Student: The target is a D-alanyl-D-alanine carboxypeptidase from an uncultured Caudovirales phage.

Target sequence: MPVVWQCSKDKLDPTFCQDVDELLTLRPETWYVTSSFRGLAEQAVLYIRYQAGGAKAAPAGMSAHNFGLAVDVVLDGSMKPGLQMNWDTGLPAWLGLRAAIAAHPRLHSGWSFGDWPHIEAVNWKGKRYPKPLDRVGVMT

Starting minibinder: MKKKKRKKYLKKIKKQLPKVIEEYKKRGFTDDELELIEIMGNALIDVVKEDPDYEKDDPPPEILKKIKKKFRKQAKKVLKK

Computed backbone of the complex, before any changes:
């Protein structure tokens, strides 16, 4: 099905972006891409929020999103009023996505660390970690 | 989030912002990069102050969009360098 991009593709790694678009297009369901590149300033603020007792977040430079090597996705129908927050990982659509990512040579699912909307490039850490401030993208 | 809980959360955010700025300064962030982080941190503070719908654990996506909108307005001059 055609992929619905609700975010910019401009700062994604071109190979990663193509791999994601092709993988999701081959799915029988419609998938929405809701998040892509995240700049270091935004990541730093998410980390401040986490340290103040908010949702878990990595420090700036320690998220695959900061290098244009991750996206977050939602299943169509998850955007409907009253269904937007229904993230039942037992749904065939979510299980099928997980299986498709697991079979892909360059993609990794966030299922292994409890972030099942998250899709990232395999080995993104090997390109950036442990480099301090190895900035691939812009601060924004 | 209720007024008392929001006020306590704001106090924690205001405490953490300068600590994170100092850490990134030690990691070699430039003055312009540190300014952008501080502008984004102040945008978070403003949204938490102004928006009773903000929830620290699971904020609605529209709240995050408000933070980014405030950031873009305040950061224009720095981003044009």
């Amino acid at each position: 099905m055609p992929v619905v991009w609700q975010c910019s593709k401009d700062k994604l790694d071109p190979t990663f972006c193509q791999d994601v678009d092709e993988l999701l297009t081959l799915r029988p369901e419609t998938w929405y891409v809701t998040s892509s590149f995240r700049g270091l300033a935004e990541q730093a603020v998410l980390y401040i929020r986490y340290q103040a007792g908010g949702a878990k977040a990595a420090p700036a430079g320690m998220s695959a999103h900061n290098f244009g090597l991750a996206v977050d996705v939602v299943l169509d129908g998850s955007m409907k009023p009253g269904l937007q927050m229904n993230w039942d990982t037992g749904l065939p659509a979510w299980l099928g996505l997980r299986a498709a990512i697991a079979a892909h040579p360059r993609l990794h699912s966030g299922w292994s660390f409890g972030d099942w909307p998250h899709i990232e490039a395999v080995n993104w850490k090997g390109k950036r970690y442990p480099k301090p401030l190895d900035r691939v993208g812009v601060m924004t | 989030m209720k007024k008392k809980k929001r006020k306590k959360y704001l106090k924690k955010i205001k405490k953490q912002l300068p600590k994170v700025i100092e850490e990134y300064k030690k990691r070699g962030f430039t003055d312009d990069e540190l300014e952008l982080i501080e502008i984004m941190g102040n945008a978070l503070i403003d949204v938490v102050k102004e928006d009773p719908d903000y929830e620290k654990d699971d904020p609605p996506p529209e709240i995050l969009k408000k933070i980014k909108k405030k950031f873009r307005k305040q950061a224009k001059k720095v981003l044009k360098k």

Tutor: Every effect here is judged from a predicted interface, so structures and outcomes alike are computed, not measured.

Student: Binder Y9 and K12 rest on target A52, and binder F71 on target A41 and T140. Should Y9A/K12Y/F71V be considered a gain-of-binding candidate?

Tutor: No, it is predicted to lose binding badly, and no reliable pose emerges. Shrinking two aromatic side chains may remove needed packing, though K12Y could also be responsible.

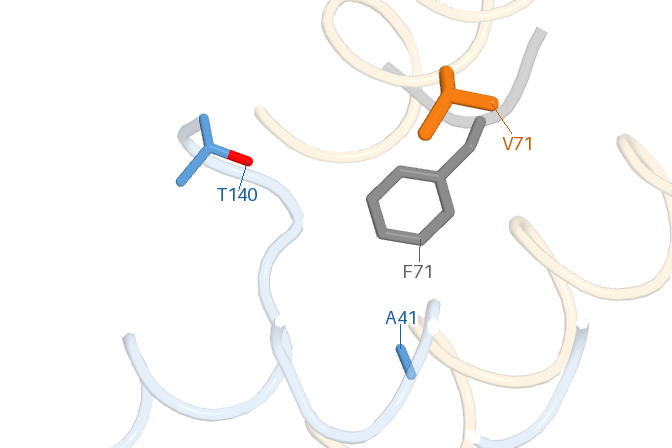
Binder F71V with target A41 and T140, showing the old side chain in gray, the new one in orange and target residues in blue. Each close-up shows one of several predicted models, with close polar atoms joined by dashes; some don't hold up in repeat predictions, and the text doesn't count them.

Student: Binder Y24 touches target A44 and A60, hydrogen bonding to the latter's backbone, while binder G28 grazes target R135. Does Y9F/Y24I/G28R enhance binding?

Tutor: No, predicted binding drops sharply, leaving no trustworthy pose. Isoleucine's side chain cannot make that hydrogen bond, which is one possible cause.

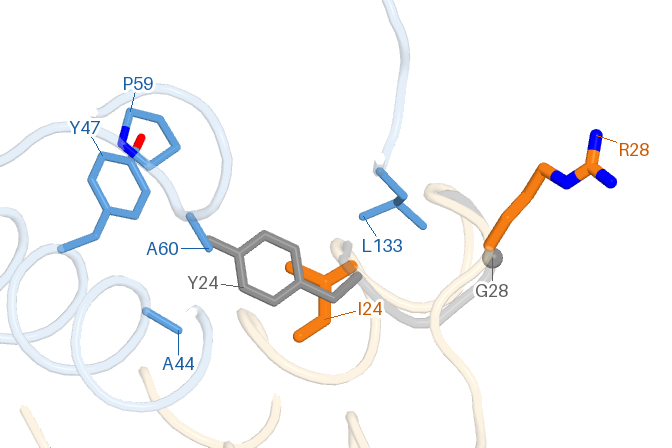
Binder Y24I and G28R, overlaid on the earlier pose, near target A44, Y47, P59, A60 and L133.

Student: Binder V20 meets target Y47 and I48, E33 forms a salt bridge with target R135, and K56 contacts target R49 and G53. Does V20E/E33P/K56Y retain, exceed or fall short of the working design's binding?

Tutor: It falls far short in the prediction, with no clear placement. Glutamate probably suits that hydrophobic patch poorly, and proline gives up the charge pairing.

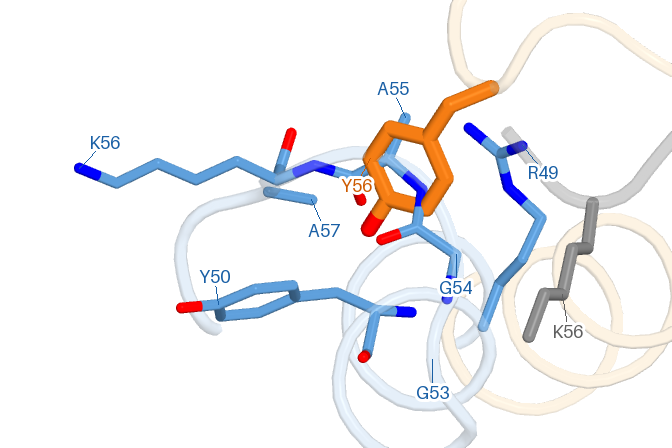
Binder K56Y, overlaid on the earlier pose, near target R49, Y50 and G53 through A57.

Student: Binder Y9 lies on target A52 and L44 on target V45, while D58 has no lasting contact. Is Y9Q/L44V/D58N a gain?

Tutor: No, a large loss is predicted, and the pose is uncertain. The shorter valine may fail to reach target V45, but the substitutions cannot be separated.

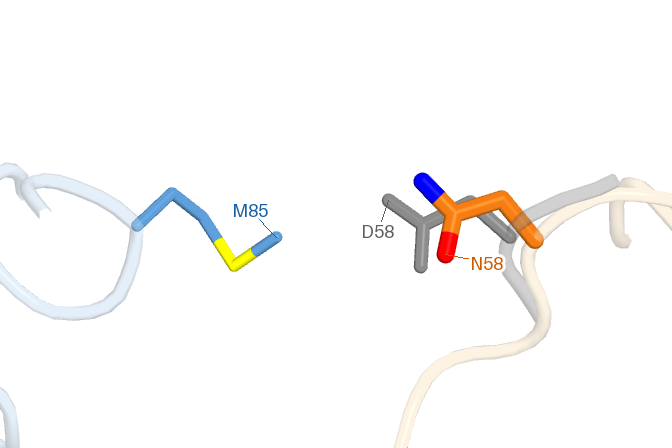
Binder D58N, overlaid on the earlier pose, with target M85.

Student: Binder R27 hydrogen bonds to the backbone of target A60, D57 brushes target G53 through A55, and P60 has no steady partner. Does R27W/D57I/P60A enhance binding?

Tutor: Yes, predicted binding rises greatly, and this becomes the working design. Binder W27 lies against target P132, A60 meets target L46, and I57 skims target R49. Binder I13, P61 and I63 also gain contacts, while F71 leaves target A41. Added nonpolar packing plausibly helps, though no single substitution can be credited.

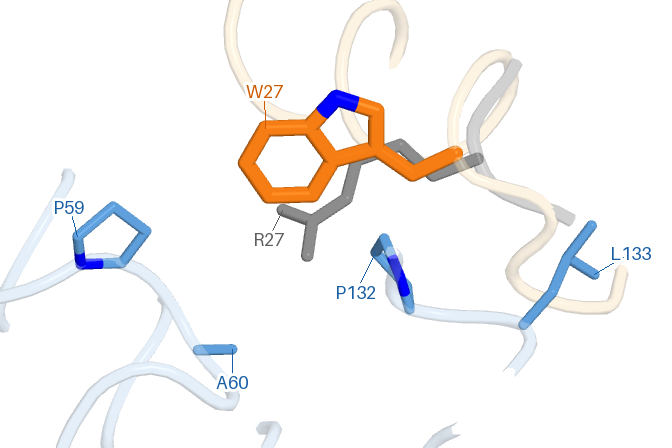
Binder R27W with target P59, A60, P132 and L133.

Student: Binder Y9 sits on target A52, L17 grazes target I48, and I63 touches target R49. Does Y9M/L17Y/I63M retain, exceed or fall short?

Tutor: It is predicted to fall far short, without a dependable pose. Every candidate replacing binder Y9 has fared badly, suggesting that tyrosine matters, but other substitutions always came along.

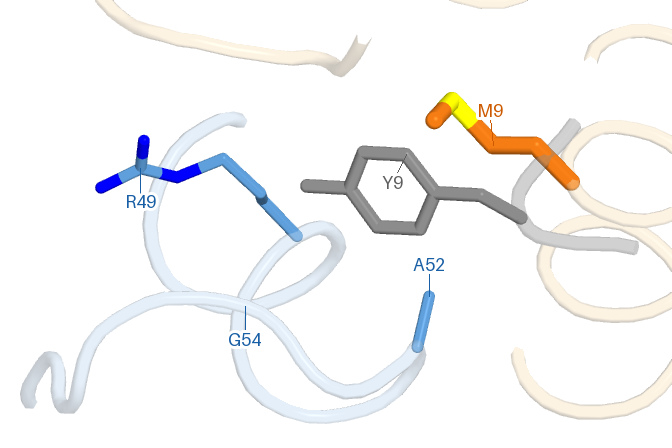
Binder Y9M with target R49, A52 and G54.

Student: Binder F29 now contacts target P132, R135 and M139, L44 covers target V45, and E23 has no regular partner. Should E23Q/F29I/L44G count as a gain?

Tutor: No, it loses much of its predicted binding. The pose shifts, and none of the new residues holds a contact. Losing the ring and the leucine probably strips away hydrophobic packing, and glycine may loosen the second helix.

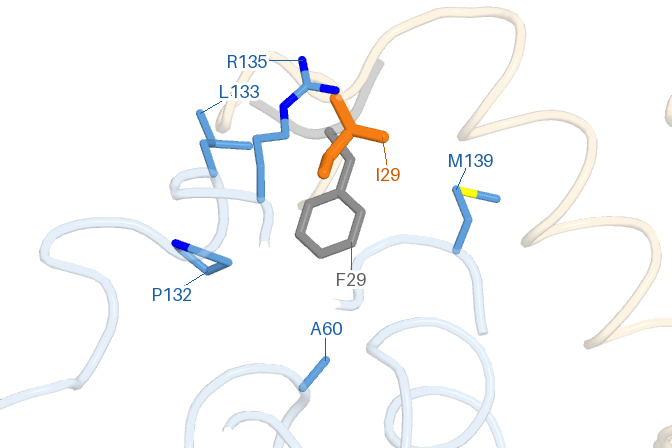
Binder F29I with target A60, P132, L133, R135 and M139.

Student: Binder G28 skims target L133 and R135, L44 meets target V45, and L64 lies against target R38, E42 and L46. Does G28Y/L44E/L64W enhance binding?

Tutor: No, modelled binding is far weaker, and no convincing pose remains. A charge facing target V45 seems unfavorable, and tryptophan may be too bulky for the leucine's space.

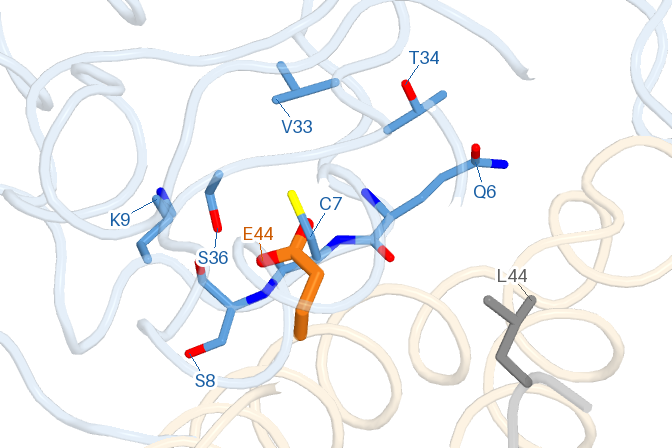
Binder L44E, overlaid on the earlier pose, with target Q6 through K9, V33, T34 and S36.

Student: Binder K12 touches target A52, M40 spans target A41, E42 and V45, and I63 meets target R49. Does K12F/M40R/I63L retain, exceed or fall short?

Tutor: The prediction puts it far short. Yet binder R40 keeps those neighbors, adding a salt bridge to target E42 and a hydrogen bond to the backbone of target T140. Binder F12 adds target Q51 and L63 keeps its partner, though I13 leaves target A52. The contacts hardly explain the loss; burying arginine may cost more than its new bonds repay.

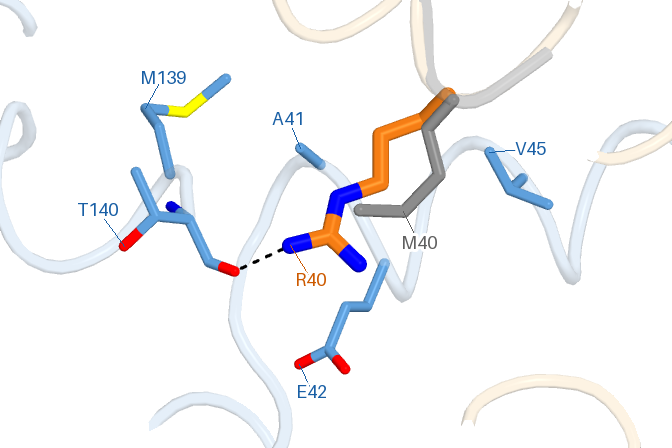
Binder M40R with target A41, E42, V45, M139 and T140.

Student: Binder Q16 rests on target Q51, Y24 contacts target A44 and A60, and P61 touches target T34 and S35. Is Q16A/Y24H/P61D a gain?

Tutor: Yes, it gains predicted binding and becomes the working design. Binder H24 keeps the hydrogen bond to the backbone of target A60 and nestles against target Y47 and P59. Binder A16 still meets target Q51, D61 only grazes target T34, and E23 gains a hydrogen bond to target Y47. Some packing on target M139 and R49 goes. The smaller ring may fit better, although its effect is not isolated.

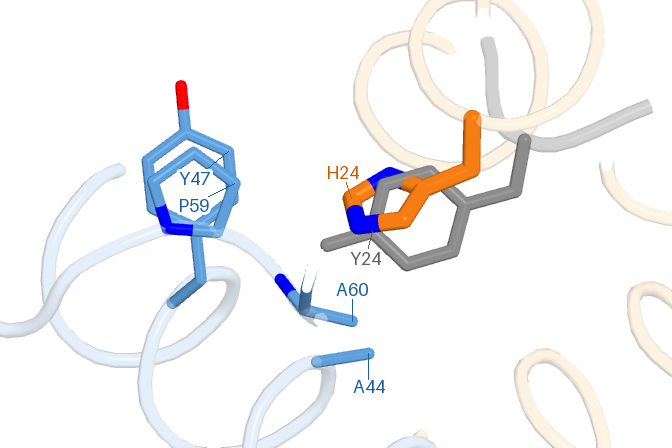
Binder Y24H with target A44, Y47, P59 and A60.

Student: Besides H24 in that niche, binder K56 lies along target G53 through A55, and L64 against target R38, E42 and L46. Does H24Y/K56V/L64K enhance binding?

Tutor: No, predicted binding is greatly reduced. Binder Y24 keeps the hydrogen bond, but V56 makes only glancing contact and K64 moves to target P117. The pose shifts, and the first helix loses packing on target I48, Q51 and A52. Giving up the leucine may unseat the binder.

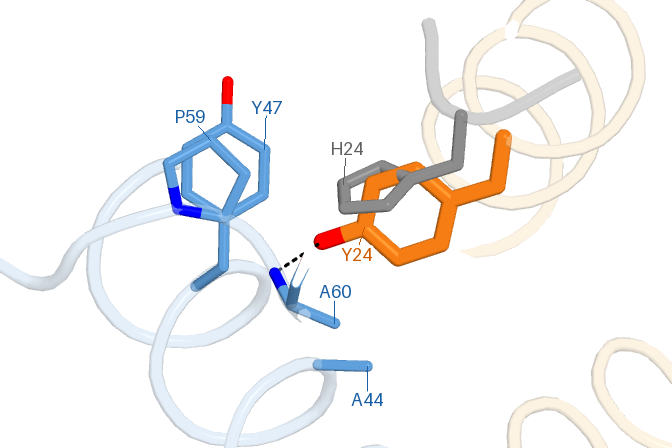
Binder H24Y with target A44, Y47, P59 and A60.

Student: Binder K12 meets target A52, V20 sits on target Y47 and I48, and F71 on target V138. Does K12W/V20Y/F71V retain, exceed or fall short?

Tutor: It is predicted to fall short. Binder W12 stays on target A52 and Y20 adds target A44, but V71 loses contact. Binder A16, L17 and E23 also lose their partners, so the larger side chains may prop the first helix away.

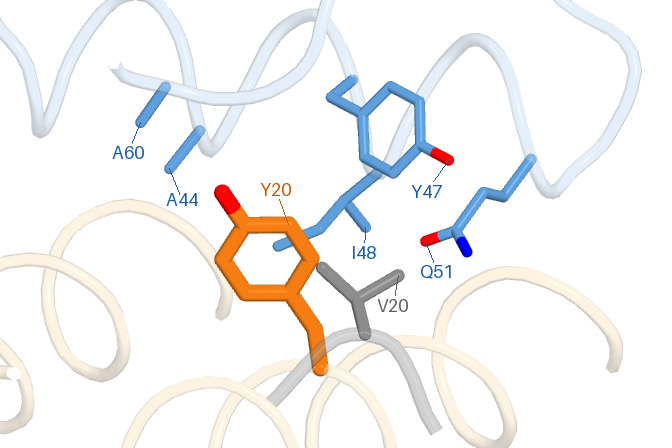
Binder V20Y with target A44, Y47, I48, Q51 and A60.

Student: Binder I57 brushes target R49 and A55, the backbone of D58 hydrogen bonds to target R49, and binder A60 touches target L46. Is I57E/D58G/A60P a gain?

Tutor: No, predicted binding is about neutral, so the working design stays. Binder G58 keeps the hydrogen bond, which needs no side chain, P60 still meets target L46, and E57 only skims the surface. This stretch appears tolerant.

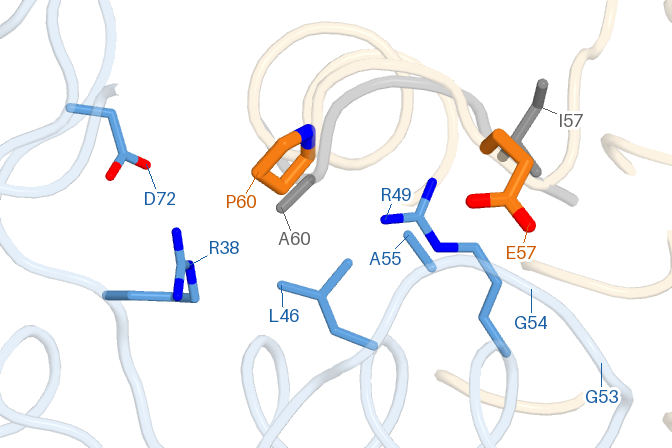
Binder A60P and I57E with target R38, L46, R49, G53 through A55 and D72.

Student: Binder I37 rests on target A44, P59 on target M85, and I57 grazes target R49 and A55. Does I37F/I57L/P59M enhance binding?

Tutor: No, modelled binding is essentially unaltered, and nothing carries forward. Binder F37 adds target L40, A41, A60 and M139, and the backbone of L57 hydrogen bonds to target R49. However, binder M59 leaves target M85 and F29 leaves target L40, so gains and losses may cancel.

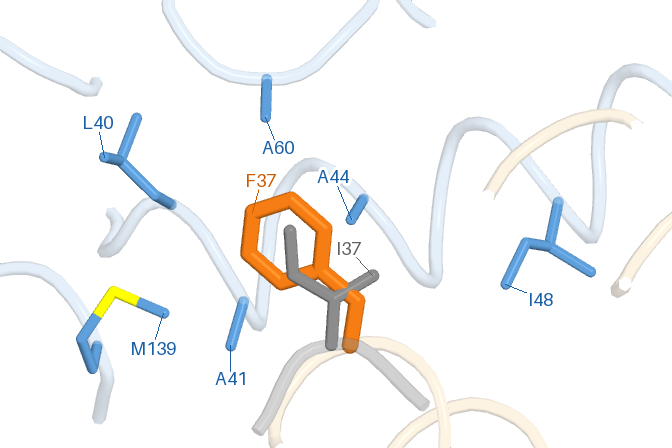
Binder I37F with target L40, A41, A44, I48, A60 and M139.

Student: Binder H24 contacts target Y47, P59 and A60, I37 meets target A44, and binder A60 touches target L46. Does H24N/I37L/A60Q retain, exceed or fall short?

Tutor: It falls short in the prediction. Binder L37 adds target A41 and Q60 hydrogen bonds to target R38, but N24 loses its hydrogen bond and most packing. Asparagine is probably too small to replace the ring, even though binder W27 takes over the bond to target A60.

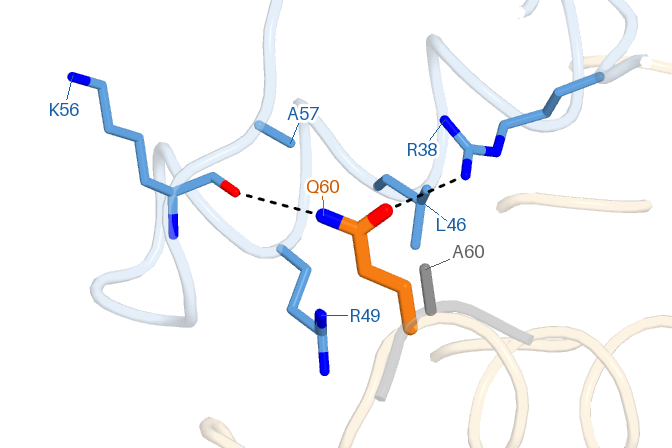
Binder A60Q with target R38, L46, R49, K56 and A57.

Student: Binder I13 touches target A52, F71 meets target V138, and E35 has no steady contact. Should I13L/E35L/F71Y count as a gain?

Tutor: No, it is predicted to be roughly neutral and is set aside. Binder L13 picks up target I48 as L17 loses it, L35 stays out of contact, and Y71 just brushes target T140. Conservative swaps at the contact positions seem tolerable.

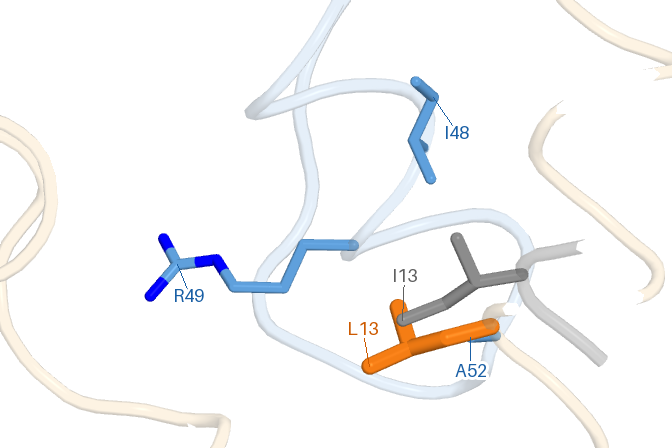
Binder I13L with target I48, R49 and A52.

Student: Binder H24 sits by target Y47, P59 and A60, W27 now lacks a steady contact, and I57 skims target R49 and A55. Does H24Y/W27R/I57D enhance binding?

Tutor: No, restoring these starting residues reduces predicted binding. Binder Y24 and R27 hydrogen bond to the backbone of target A60, and D57 to that of target A55, but binder A16, L17 and E23 lose their contacts. Close seating of the first helix may matter more than extra hydrogen bonds.

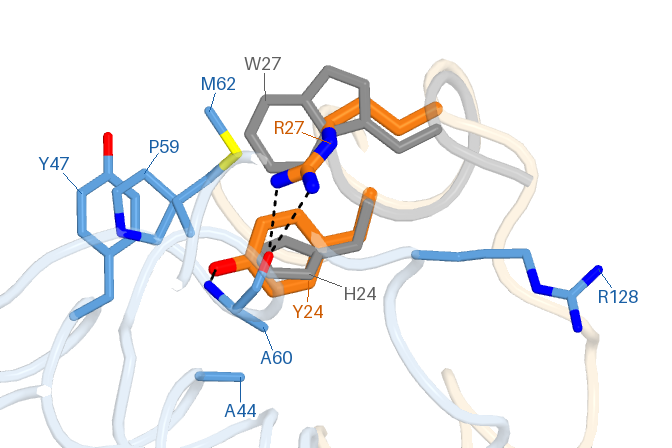
Binder H24Y and W27R with target A44, Y47, P59, A60, M62 and R128.

Student: Binder K12 and I13 lie on target A52, while M40 spans target A41, E42, V45 and V138. Does K12I/I13F/M40V retain, exceed or fall short?

Tutor: It is predicted to fall far short. Binder I12 and F13 stay on target A52, with F13 adding target R49, but V40 no longer reaches target E42 or V138. The pose shifts, and binder L44 leaves target V45. Both valine and arginine at binder position 40 accompany large losses, suggesting a need for a long, uncharged side chain.

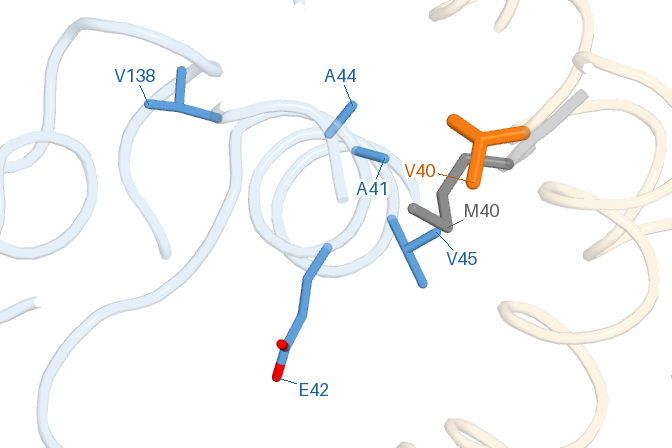
Binder M40V with target A41, E42, A44, V45 and V138.

Student: Which design is best overall?

Tutor: The one carrying Q16A/Y24H/R27W/D57I/P60A/P61D. Its interface is confidently modelled, and its predicted binding far exceeds the start's.

Final sequence: MKKKKRKKYLKKIKKALPKVIEEHKKWGFTDDELELIEIMGNALIDVVKEDPDYEKIDPADEILKKIKKKFRKQAKKVLKK

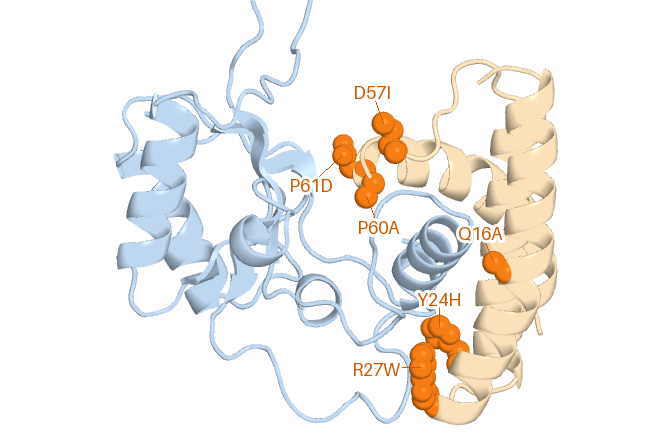
The final complex, with the target pale blue, the binder pale orange and side chains that differ from the start as orange spheres.

Student: What does this target want from a binder?

Tutor: The predictions favor close, mostly nonpolar packing along the target helix from L40 to A52. On the binder, that means Y9 against target A52, compact V20 on target Y47 and I48, long, uncharged M40 over target A41 and V45, L44 on target V45, and L64 by target L46. They also favor aromatic F29 and a histidine at binder position 24, which packs while hydrogen bonding to the backbone of target A60. Binder positions 57 to 60 look more forgiving.

The predictions disfavor charges at binder positions 20, 40, 44 and 64, shrinking M40 or L44, and crowding the first helix with bulky rings. Because substitutions always came in groups, each of these preferences remains an inference.